The target is an SMI1/KNR4 family protein from Streptomyces.

Target sequence: MGTCTMTPVETELHQLTAVAQGVWTPAADWSLTRSGLSLDLPPRLLDDAFGPGRIVRFEELDLPPALTHEPTRRFLRDVGLPEHAGGFTLDLDAPLRTPGEYAADEDDRLTPPRGATGLIRLGCLAHDGHAVVDVTTGTLLRWTGGDGALVPLETDIAAFAFTLWQSTRPAVADVTAIDPV

Starting antibody Fv, numbered sequentially along each chain: VH: QVQLQQSGPRLVRPSQTLSLTCAISGDSITGSGRKWSWIRQSPSRGLEWLGRTHYRGEWINDYAVSVKSRITVNPDTSRNQFTLQLNSVTPEDTALYYCARLQTFSVEGSGSQSHYWGQGTLVTVSS VL: QSALTQPASVSGSPGQSITISCTGTSSDVGKLRFVNWYQQHPDKAPKVLLYEVSKRPSGVSSRFSGSKSGNTASLTISGLQAEDQADYHCSSFGKKIGWVFGGGTKLTVL

Predicted structure:
Amino acid sequence: MGTCTMTPVETELHQLTAVAQGVWTPAADWSLTRSGLSLDLPPRLLDDAFGPGRIVRFEELDLPPALTHEPTRRFLRDVGLPEHAGGFTLDLDAPLRTPGEYAADEDDRLTPPRGATGLIRLGCLAHDGHAVVDVTTGTLLRWTGGDGALVPLETDIAAFAFTLWQSTRPAVADVTAIDPV
Amino acid sequence: QVQLQQSGPRLVRPSQTLSLTCAISGDSITGSGRKWSWIRQSPSRGLEWLGRTHYRGEWINDYAVSVKSRITVNPDTSRNQFTLQLNSVTPEDTALYYCARLQTFSVEGSGSQSHYWGQGTLVTVSS
Amino acid sequence: QSALTQPASVSGSPGQSITISCTGTSSDVGKLRFVNWYQQHPDKAPKVLLYEVSKRPSGVSSRFSGSKSGNTASLTISGLQAEDQADYHCSSFGKKIGWVFGGGTKLTVL
């Protein structure tokens, strides 16, 4: 089960509007966040939302040397990622491989994207997608395994984790119905 | 810390089902990244991984090809334990059986705490 | 026939360094990305010494080190001590076949 197969039930990462919560808004200038990422997420935000024992954090020993973006390294150590959330599935068999390593281990018919040695794979997304992070910039991208396409996904891992957190919230179906004070 | 405590009968007759239980303390059977395995050891075959169960929103089992037709690994969330059932045993199934938490990486911060083994249960299959 | 091959035995004298090899024979486990090493004393469960080829858990002596080259992984024990006399097992994980163990190596400290 190394392939990113979409399940037929609510596994899609839906577009959620990040309104009325306040905590979701990226800082206007990343140099002003303490984390060095687009958001300062509380270390236990994900634990509270997903429950105890559901969030995976990595030791320094387990982080790839190629991942030189220190804010991303700190995030993976201190905040972590959920095993499952909103169509995302974290790779817990052999985490944090490059797309090339992943393809070689799991399915050599996958097409690694250009610049694959500068990327670290986090896990599966829906529709043959793979979440990857740029080892230098910390940018989150979506890799499509069949054709090697690589497109932006999120500003960084903090924005990505916030999106996963939002997937645990009730849908904001009628924000305009909230009576303004 | 995490401890795996095994229990089950030590003598099983040929053609019957071998059943062993592994009780987990200090950890949750549904915890992220946890994979719960059965391994056996005999002088003729050495260490032999039999199968595992793990929770990813649902229970997923993986079995070694050599025993796939006869093995079942069952989680029991309410008792925080998992069982091995090996059907139609023969004397060649005589071995020291271990349960273990086996992972391909460390997720807890301490490497020595990423791999835990039960105490072992010697099961003899004979008439 | 294990997909991982180890020598049946090795020996060394106190203070010496010894190396135990573990060779993969299939394309699934021959990449050796996930090689673990275990030490097993008589009547005891195996104890992990190294994981992912060379990563050493806290509490394991720095005398134990690991490496790989091609389809062969190696465990090196430096400064050999009498307490190192034990069986040593390698293992690797293949996505298609699960965990596979080598046949084990008996280390005798002379």
């Amino acid at each position: 089960m190394g392939t990113c197969t979409m399940t037929p039930v609510e596994t899609e990462l839906h577009q959620l509007t990040a309104v009325a919560q306040g905590v979701w808004t990226p800082a206007a200038d990343w140099s002003l966040t303490r984390s060095g990422l687009s958001l300062d997420l509380p270390p236990r935000l994900l634990d509270d939302a997903f429950g105890p024992g559901r969030i995976v954090r990595f030791e320094e020993l387990d982080l790839p040397p190629a991942l030189t973006h220190e804010p991303t390294r700190r995030f993976l150590r201190d905040v972590g990622l959920p095993e499952h959330a909103g169509g995302f599935t974290l790779d817990l068999d052999a985490p944090l491989r490059t797309p090339g390593e992943y393809a070689a281990d799991e399915d050599d018919r996958l097409t690694p994207p250009r610049g694959a040695t500068g990327l670290i794979r986090l896990g599966c997304l829906a529709h043959d997608g793979h979440a990857v992070v740029d080892v230098t910039t910390g940018t989150l991208l979506r890799w499509t395994g069949g054709d090697g396409a690589l497109v932006p996904l999120e500003t960084d891992i903090a924005a990505f984790a916030f999106t996963l957190w939002q997937s645990t919230r009730p849908a904001v179906a009628d924000v305009t119905a909230i009576d303004p004070v | 810390q995490v401890q795996l405590q095994q229990s089950g009968p030590r003598l099983v007759r040929p053609s019957q089902t071998l059943s062993l239980t592994c009780a987990i303390s200090g950890d949750s059977i549904t915890g992220s990244g946890r994979k719960w395995s059965w391994i056996r050891q005999s002088p003729s075959r050495g260490l032999e991984w039999l199968g595992r169960t793990h929770y990813r929103g649902e229970w997923i089992n993986d079995y070694a090809v050599s025993v796939k037709s006869r093995i079942t690994v069952n989680p029991d969330t309410s008792r925080n334990q998992f069982t091995l059932q090996l059907n139609s045993v023969t004397p060649e199934d005589t071995a020291l059986y271990y349960c273990a938490r086996l992972q391909t990486f460390s997720v807890e911060g301490s490497g020595s705490q990423s791999h835990y083994w039960g105490q072992g249960t010697l099961v003899t299959v004979s008439s | 026939q294990s997909a991982l091959t180890q020598p049946a035995s090795v020996s060394g004298s106190p203070g010496q360094s010894i190396t135990i090899s573990c060779t993969g024979t299939s394309s699934d486990v021959g990449k050796l990305r996930f090689v673990n090493w275990y030490q097993q004393h008589p009547d005891k469960a195996p104890k992990v010494l190294l994981y992912e080829v060379s990563k050493r858990p806290s509490g394991v002596s720095s005398r134990f080190s690991g490496s790989k080259s091609g389809n062969t992984a190696s465990l090196t024990i430096s400064g050999l001590q009498a307490e190192d006399q034990a069986d040593y097992h390698c293992s690797s994980f293949g996505k298609k076949i699960g965990w596979v163990f080598g046949g084990g190596t008996k280390l005798t400290v002379l």

Every structure and binding effect described here is a computational prediction, not a measurement.

## Mutant 1

Problem: Would heavy-chain Ser32 to Ala and Phe105 to Ile, with light-chain Lys55 to Glu, tighten or loosen the grip on the target?

Solution: Tighten it greatly, by prediction. Heavy-chain Ala32 loses serine's side-chain hydrogen bonds but keeps its backbone bond to target Gly53. Heavy-chain Ile105 stays against target Leu92 and trades Pro95 for Phe58 and Asp62, perhaps fitting this partly hydrophobic patch better. Light-chain Glu55 still touches target Leu61 but loses the salt bridge to Asp62. No mutation can be credited alone, and all three enter the parent sequence.

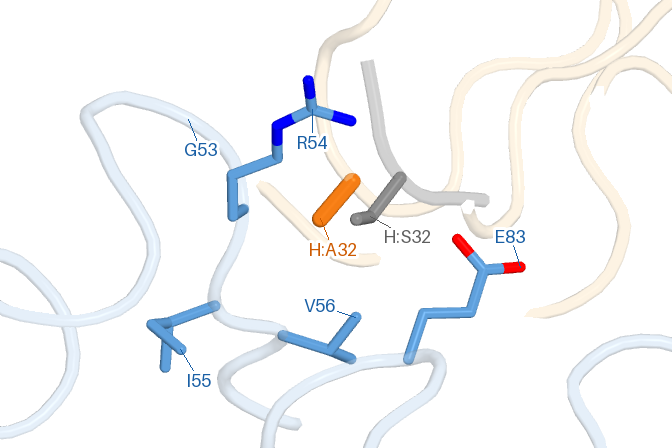
Heavy-chain Ser32 to Ala near target Gly53, Arg54 and Glu83, with the old side chain gray, the new one orange and the target blue. Dashes in these pictures mark polar contacts in a single prediction; the text goes by what most predictions agree on, which may be fewer bonds.

## Mutant 2

Problem: What happens to affinity with heavy-chain Thr30 to Ile, Ala32 to Ser and Tyr55 to Phe?

Solution: Predicted affinity falls sharply. In the parent sequence, heavy-chain Ala32 and Tyr55 rest against target Arg54, which heavy-chain Thr30 grazes. The mutations may disturb that cluster, but no reliable pose emerges to show how.

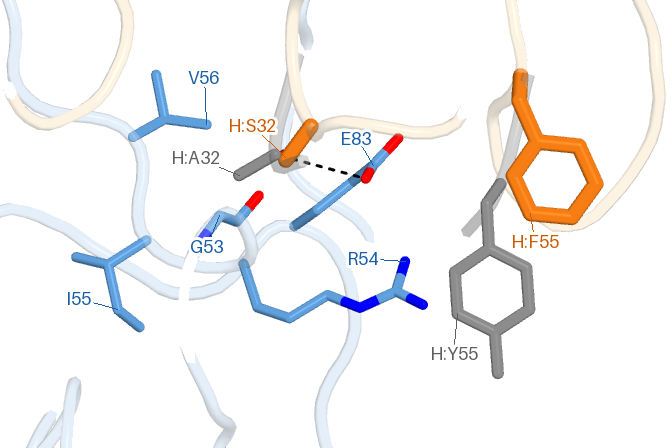
Heavy-chain Ala32 to Ser and Tyr55 to Phe near target Gly53, Arg54 and Glu83.

## Mutant 3

Problem: Does the mutant with light-chain Phe34 to Thr and Phe93 to Val show enhanced affinity over the parent sequence?

Solution: No, computed affinity is much diminished. Both original rings lie against target Asp93, and light-chain Phe34 also covers target Ala94 and Pro95. Smaller side chains probably cannot fill that space, though the mutant's placement is uncertain.

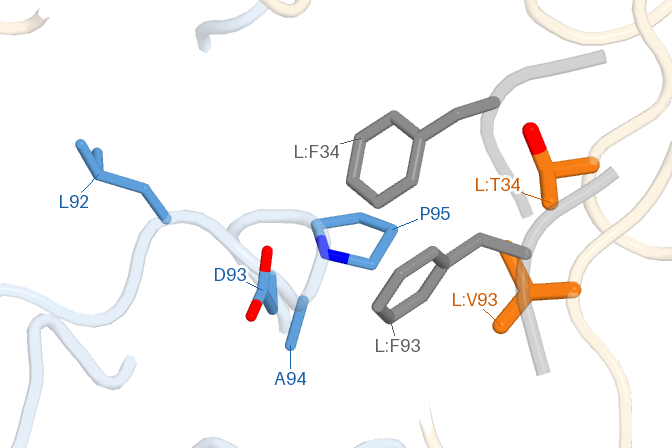
Light-chain Phe34 to Thr and Phe93 to Val, overlaid on the parent pose near target Asp93, Ala94 and Pro95.

## Mutant 4

Problem: Would you keep or drop heavy-chain Tyr55 to Phe and Gln103 to Asn, with light-chain Glu55 to Lys?

Solution: Drop them; modelled binding suffers. Without the hydroxyl, heavy-chain residue 55 only brushes target Arg54. Heavy-chain residue 103 has no lasting target contact in either form, and light-chain residue 55 stays on target Leu61. Looser packing may contribute, but the contacts give no clear cause.

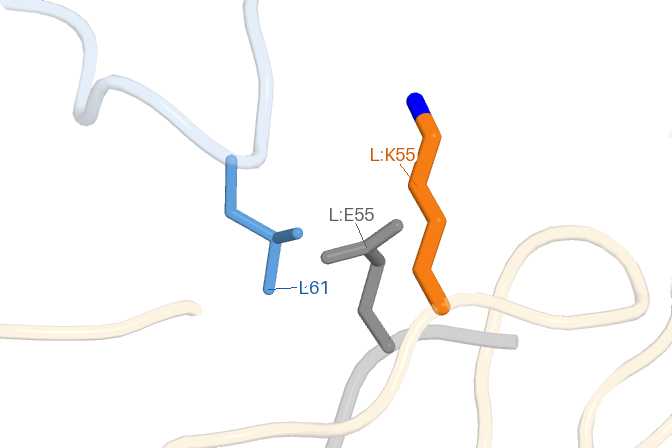
Light-chain Glu55 to Lys beside target Leu61, with the parent overlaid on the mutant pose.

## Mutant 5

Problem: Would heavy-chain Ser106 to His and Glu108 to Ser, with light-chain Phe93 to Arg, tighten or loosen the grip?

Solution: Loosen it greatly, by prediction. Light-chain Arg93 replaces ring packing with salt bridges to target Asp93 and Glu106, but approaches the like-charged target Arg97. Heavy-chain His106 gains firmer contact with target Glu59 and Asp62, while heavy-chain residue 108 stays peripheral. The binder shifts and loses its backbone bond to target Gly53, so the new bridges may come at the expense of overall fit.

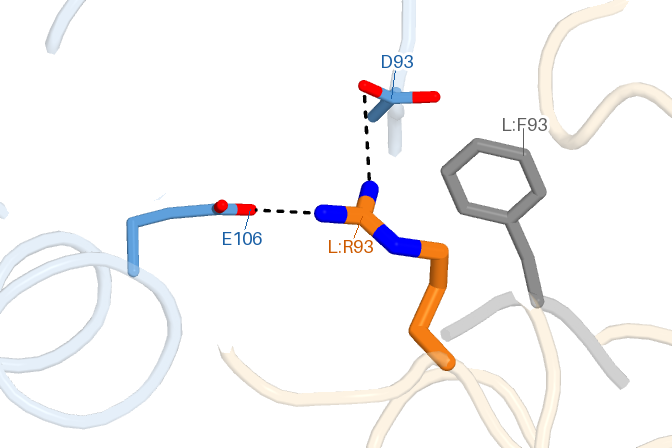
Light-chain Phe93 to Arg near target Asp93 and Glu106.

## Mutant 6

Problem: How does affinity respond to heavy-chain Tyr55 to Lys and Thr104 to Val?

Solution: Computed affinity falls steeply, and no dependable pose results. Valine lacks the hydroxyl with which heavy-chain Thr104 bonds to target Asp93 and the Leu92 backbone. Lysine may also be repelled by target Arg54, which the tyrosine contacts.

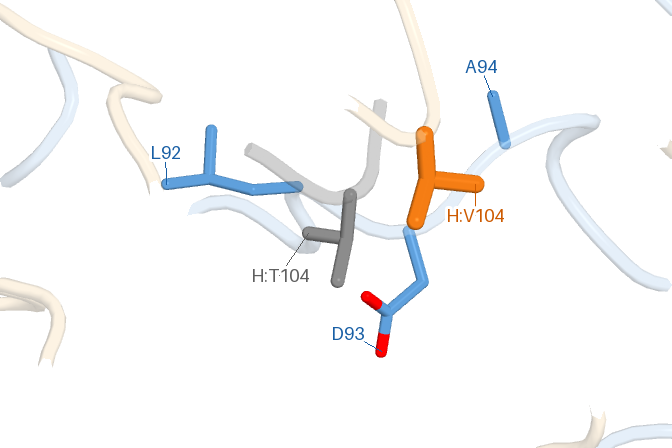
Heavy-chain Thr104 to Val near target Leu92, Asp93 and Ala94.

## Mutant 7

Problem: Does heavy-chain Gly33 to Ser, with light-chain Lys31 to Val and Phe34 to Leu, enhance affinity?

Solution: No, predicted affinity is greatly diminished. The new contacts are unresolved, but the old ones suggest reasons. Serine may strain the glycine's backbone bond to target Glu83, valine cannot replace the lysine's salt bridge to target Asp105, and leucine offers no flat ring to target Ala94 and Pro95.

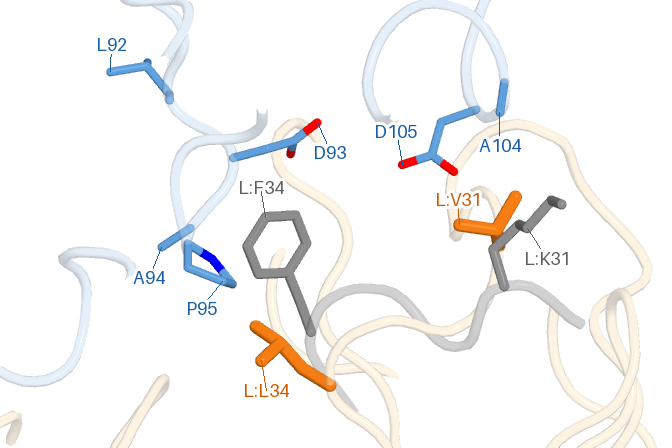
Light-chain Phe34 to Leu and Lys31 to Val near target Ala94, Pro95 and Asp105.

## Mutant 8

Problem: Would you keep or drop heavy-chain Ala32 to Leu with light-chain Arg33 to Tyr?

Solution: Drop them; binding is expected to suffer badly. Leucine may crowd the alanine's site against target Gly53 and Arg54, while tyrosine cannot reproduce the arginine's salt bridge to target Glu106. There is no trustworthy pose to confirm either explanation.

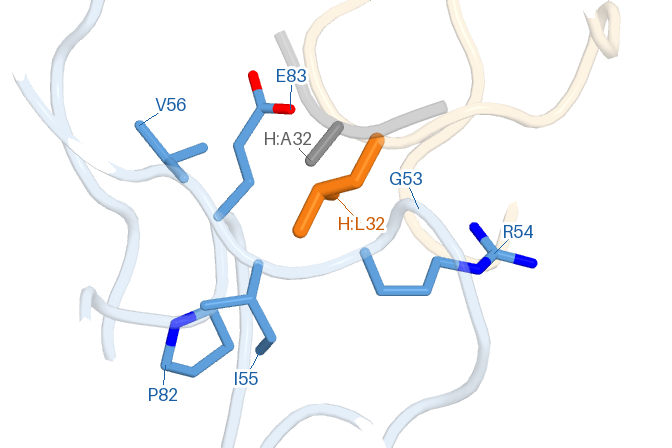
Heavy-chain Ala32 to Leu, overlaid on the parent pose near target Gly53, Arg54 and Glu83.

## Mutant 9

Problem: Would heavy-chain Gly31 to Asn and Arg52 to His, with light-chain Phe34 to Arg, tighten or loosen the grip?

Solution: The modelled grip loosens greatly. Heavy-chain His52 loses the salt bridge to target Asp93, and light-chain Arg34 retains only target Ala94 from the ring's contacts. Heavy-chain residue 31 remains marginal. The binder shifts and heavy-chain Lys35 pairs with target Asp93, apparently without making up the loss.

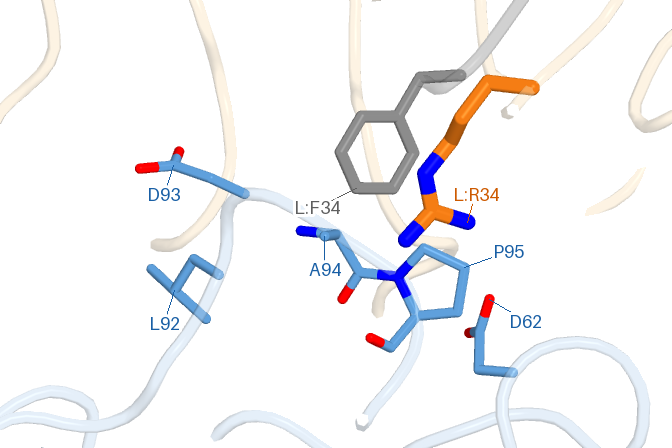
Light-chain Phe34 to Arg near target Asp93, Ala94 and Pro95.

## Mutant 10

Problem: What happens to affinity with heavy-chain Ser106 to Lys plus light-chain Lys31 to Tyr and Phe93 to Ala?

Solution: Predicted affinity falls far. The light-chain mutations remove a salt bridge to target Asp105 and a ring against target Asp93, both plausible costs. Heavy-chain Ser106 only skims the target, and the lysine's contacts are unknown because the mutant cannot be placed reliably.

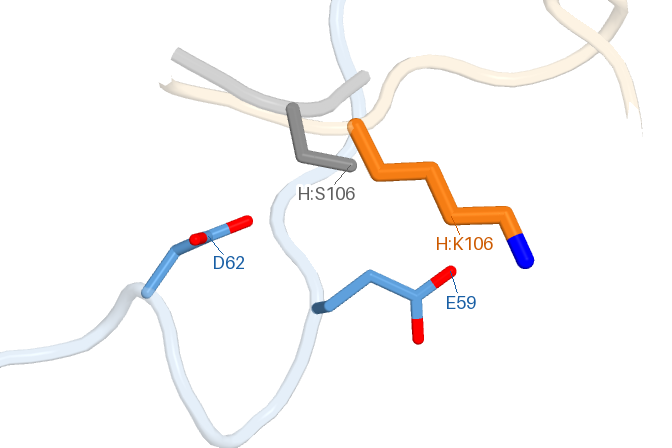
Heavy-chain Ser106 to Lys near target Glu59 and Asp62.

## Mutant 11

Problem: Do heavy-chain Tyr55 to Phe and Ser106 to Arg, with light-chain Glu55 to Lys, enhance affinity?

Solution: No, computed affinity is comparable, and the parent sequence stays. Heavy-chain Phe55 keeps the contact with target Arg54, and light-chain Lys55 adds a bond to the target Leu61 backbone. Heavy-chain Arg106 engages target Glu59 and Asp62 more than serine does, but light-chain Lys31 loses its bridge to target Asp105. Gains and losses may cancel.

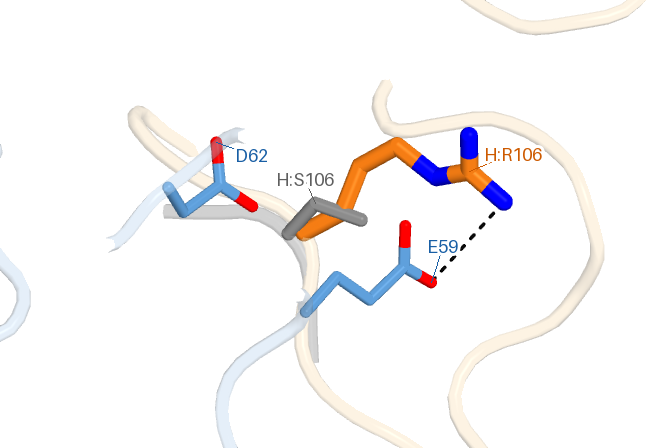
Heavy-chain Ser106 to Arg near target Glu59 and Asp62.

## Mutant 12

Problem: Would you keep or drop heavy-chain Lys35 to Arg and His54 to Phe?

Solution: Keep them; predicted binding improves, and both join the parent sequence. Heavy-chain Lys35 forms a salt bridge with target Glu83 alone, whereas arginine's broad guanidinium group also reaches target Asp93. Heavy-chain residue 54 makes no persistent target contact in either form. Arginine is therefore the likelier contributor, although it is not tested separately.

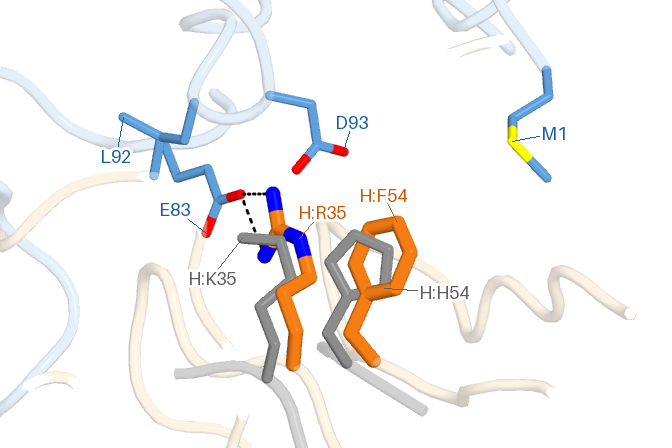
Heavy-chain Lys35 to Arg and His54 to Phe, with target Glu83, Leu92 and Asp93.

## Mutant 13

Problem: Would heavy-chain Arg56 to Leu, Thr104 to Lys and Glu108 to Tyr tighten or loosen the grip?

Solution: Loosen it greatly, by prediction. Heavy-chain Leu56 still meets target Glu83 and Thr89 but lacks a positive charge. Heavy-chain Lys104 forfeits threonine's hydrogen bonds to target Leu92 and Asp93, a likely cost, and heavy-chain Tyr108 loses a faint contact with target Arg57. Light-chain Lys95 also loses its bridge to target Asp91.

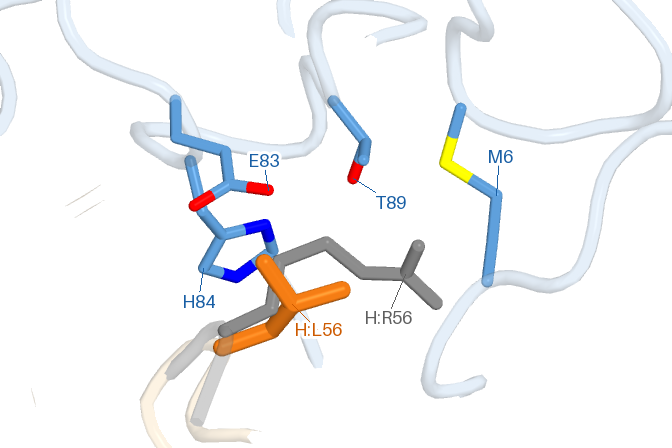
Heavy-chain Arg56 to Leu near target Glu83, His84 and Thr89.

## Mutant 14

Problem: What do heavy-chain Gly33 to Ser and Arg52 to Pro do to affinity?

Solution: Modelled affinity drops sharply, with no settled pose. Proline removes the arginine's salt bridge to target Asp93 and may distort the backbone. Serine may again upset the glycine's bond to target Glu83.

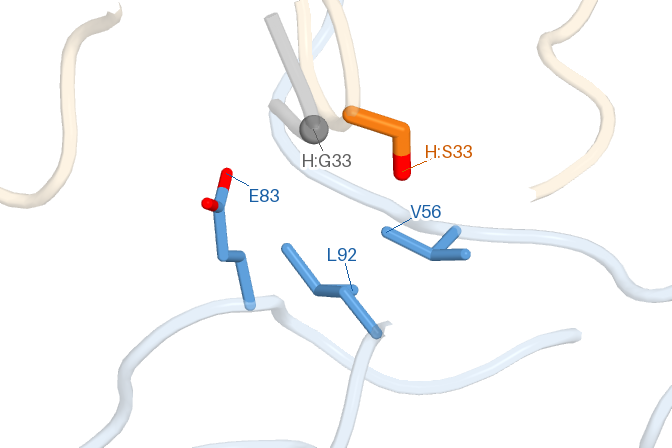
Heavy-chain Gly33 to Ser near target Val56, Glu83 and Leu92.

## Mutant 15

Problem: Does heavy-chain Glu58 to Val, with light-chain Lys95 to Arg and Gly98 to Asn, enhance affinity?

Solution: No, expected affinity is much diminished. Light-chain Lys95 bridges to target Asp91 and bonds to target Tyr102 near Arg121, where a bulkier arginine may not fit. Light-chain Gly98 grazes target Met1, and heavy-chain Glu58 has no regular target partner. Without a credible mutant pose, the cause stays open.

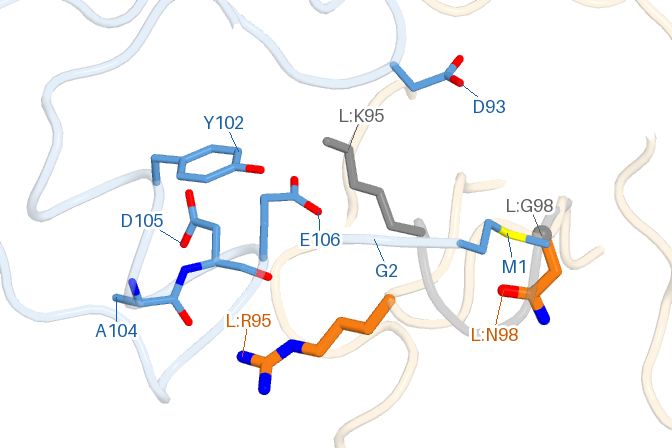
Light-chain Lys95 to Arg and Gly98 to Asn, overlaid on the parent pose near target Met1, Asp93 and Tyr102.

## What the target favors

Mutant 12 is the best overall and is predicted to bind far better than the start. It carries heavy-chain Ser32 to Ala, Lys35 to Arg, His54 to Phe and Phe105 to Ile, plus light-chain Lys55 to Glu.

Final sequence: VH: QVQLQQSGPRLVRPSQTLSLTCAISGDSITGAGRRWSWIRQSPSRGLEWLGRTFYRGEWINDYAVSVKSRITVNPDTSRNQFTLQLNSVTPEDTALYYCARLQTISVEGSGSQSHYWGQGTLVTVSS VL: QSALTQPASVSGSPGQSITISCTGTSSDVGKLRFVNWYQQHPDKAPKVLLYEVSERPSGVSSRFSGSKSGNTASLTISGLQAEDQADYHCSSFGKKIGWVFGGGTKLTVL

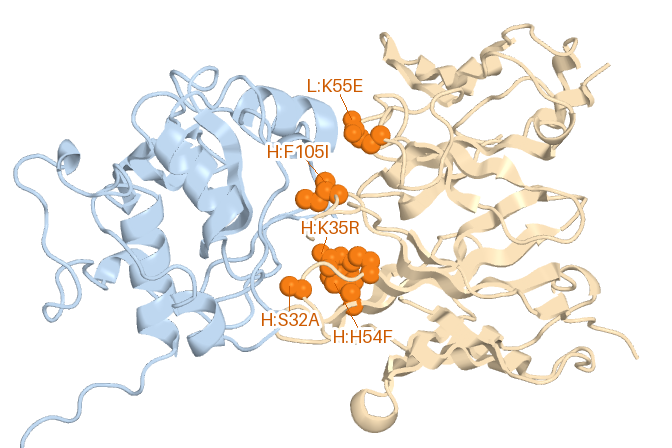
The final complex, with the target pale blue, the binder pale orange and side chains that differ from the start as orange spheres.

The predictions favor positive charges placed precisely against the target's acids. Heavy-chain Arg35 pairs with target Glu83 and Asp93, and heavy-chain Arg52 with target Asp93. Light-chain Arg33 pairs with target Asp105 and Glu106, and light-chain Lys95 with target Asp91.

Around the target loop from Leu92 to Pro95, they favor aromatic rings at light-chain 34 and 93, a hydroxyl at heavy-chain 104, and branched hydrophobic side chains at heavy-chain 105 and 107. Small residues at heavy-chain 32 and 33 appear to suit backbone bonding to target Gly53 and Glu83.

Because every mutant combines mutations, these preferences remain inferences. The predictions argue against enlarging those small residues, removing the hydroxyl or established salt bridges, and replacing the light-chain rings, even with a charge that looks complementary.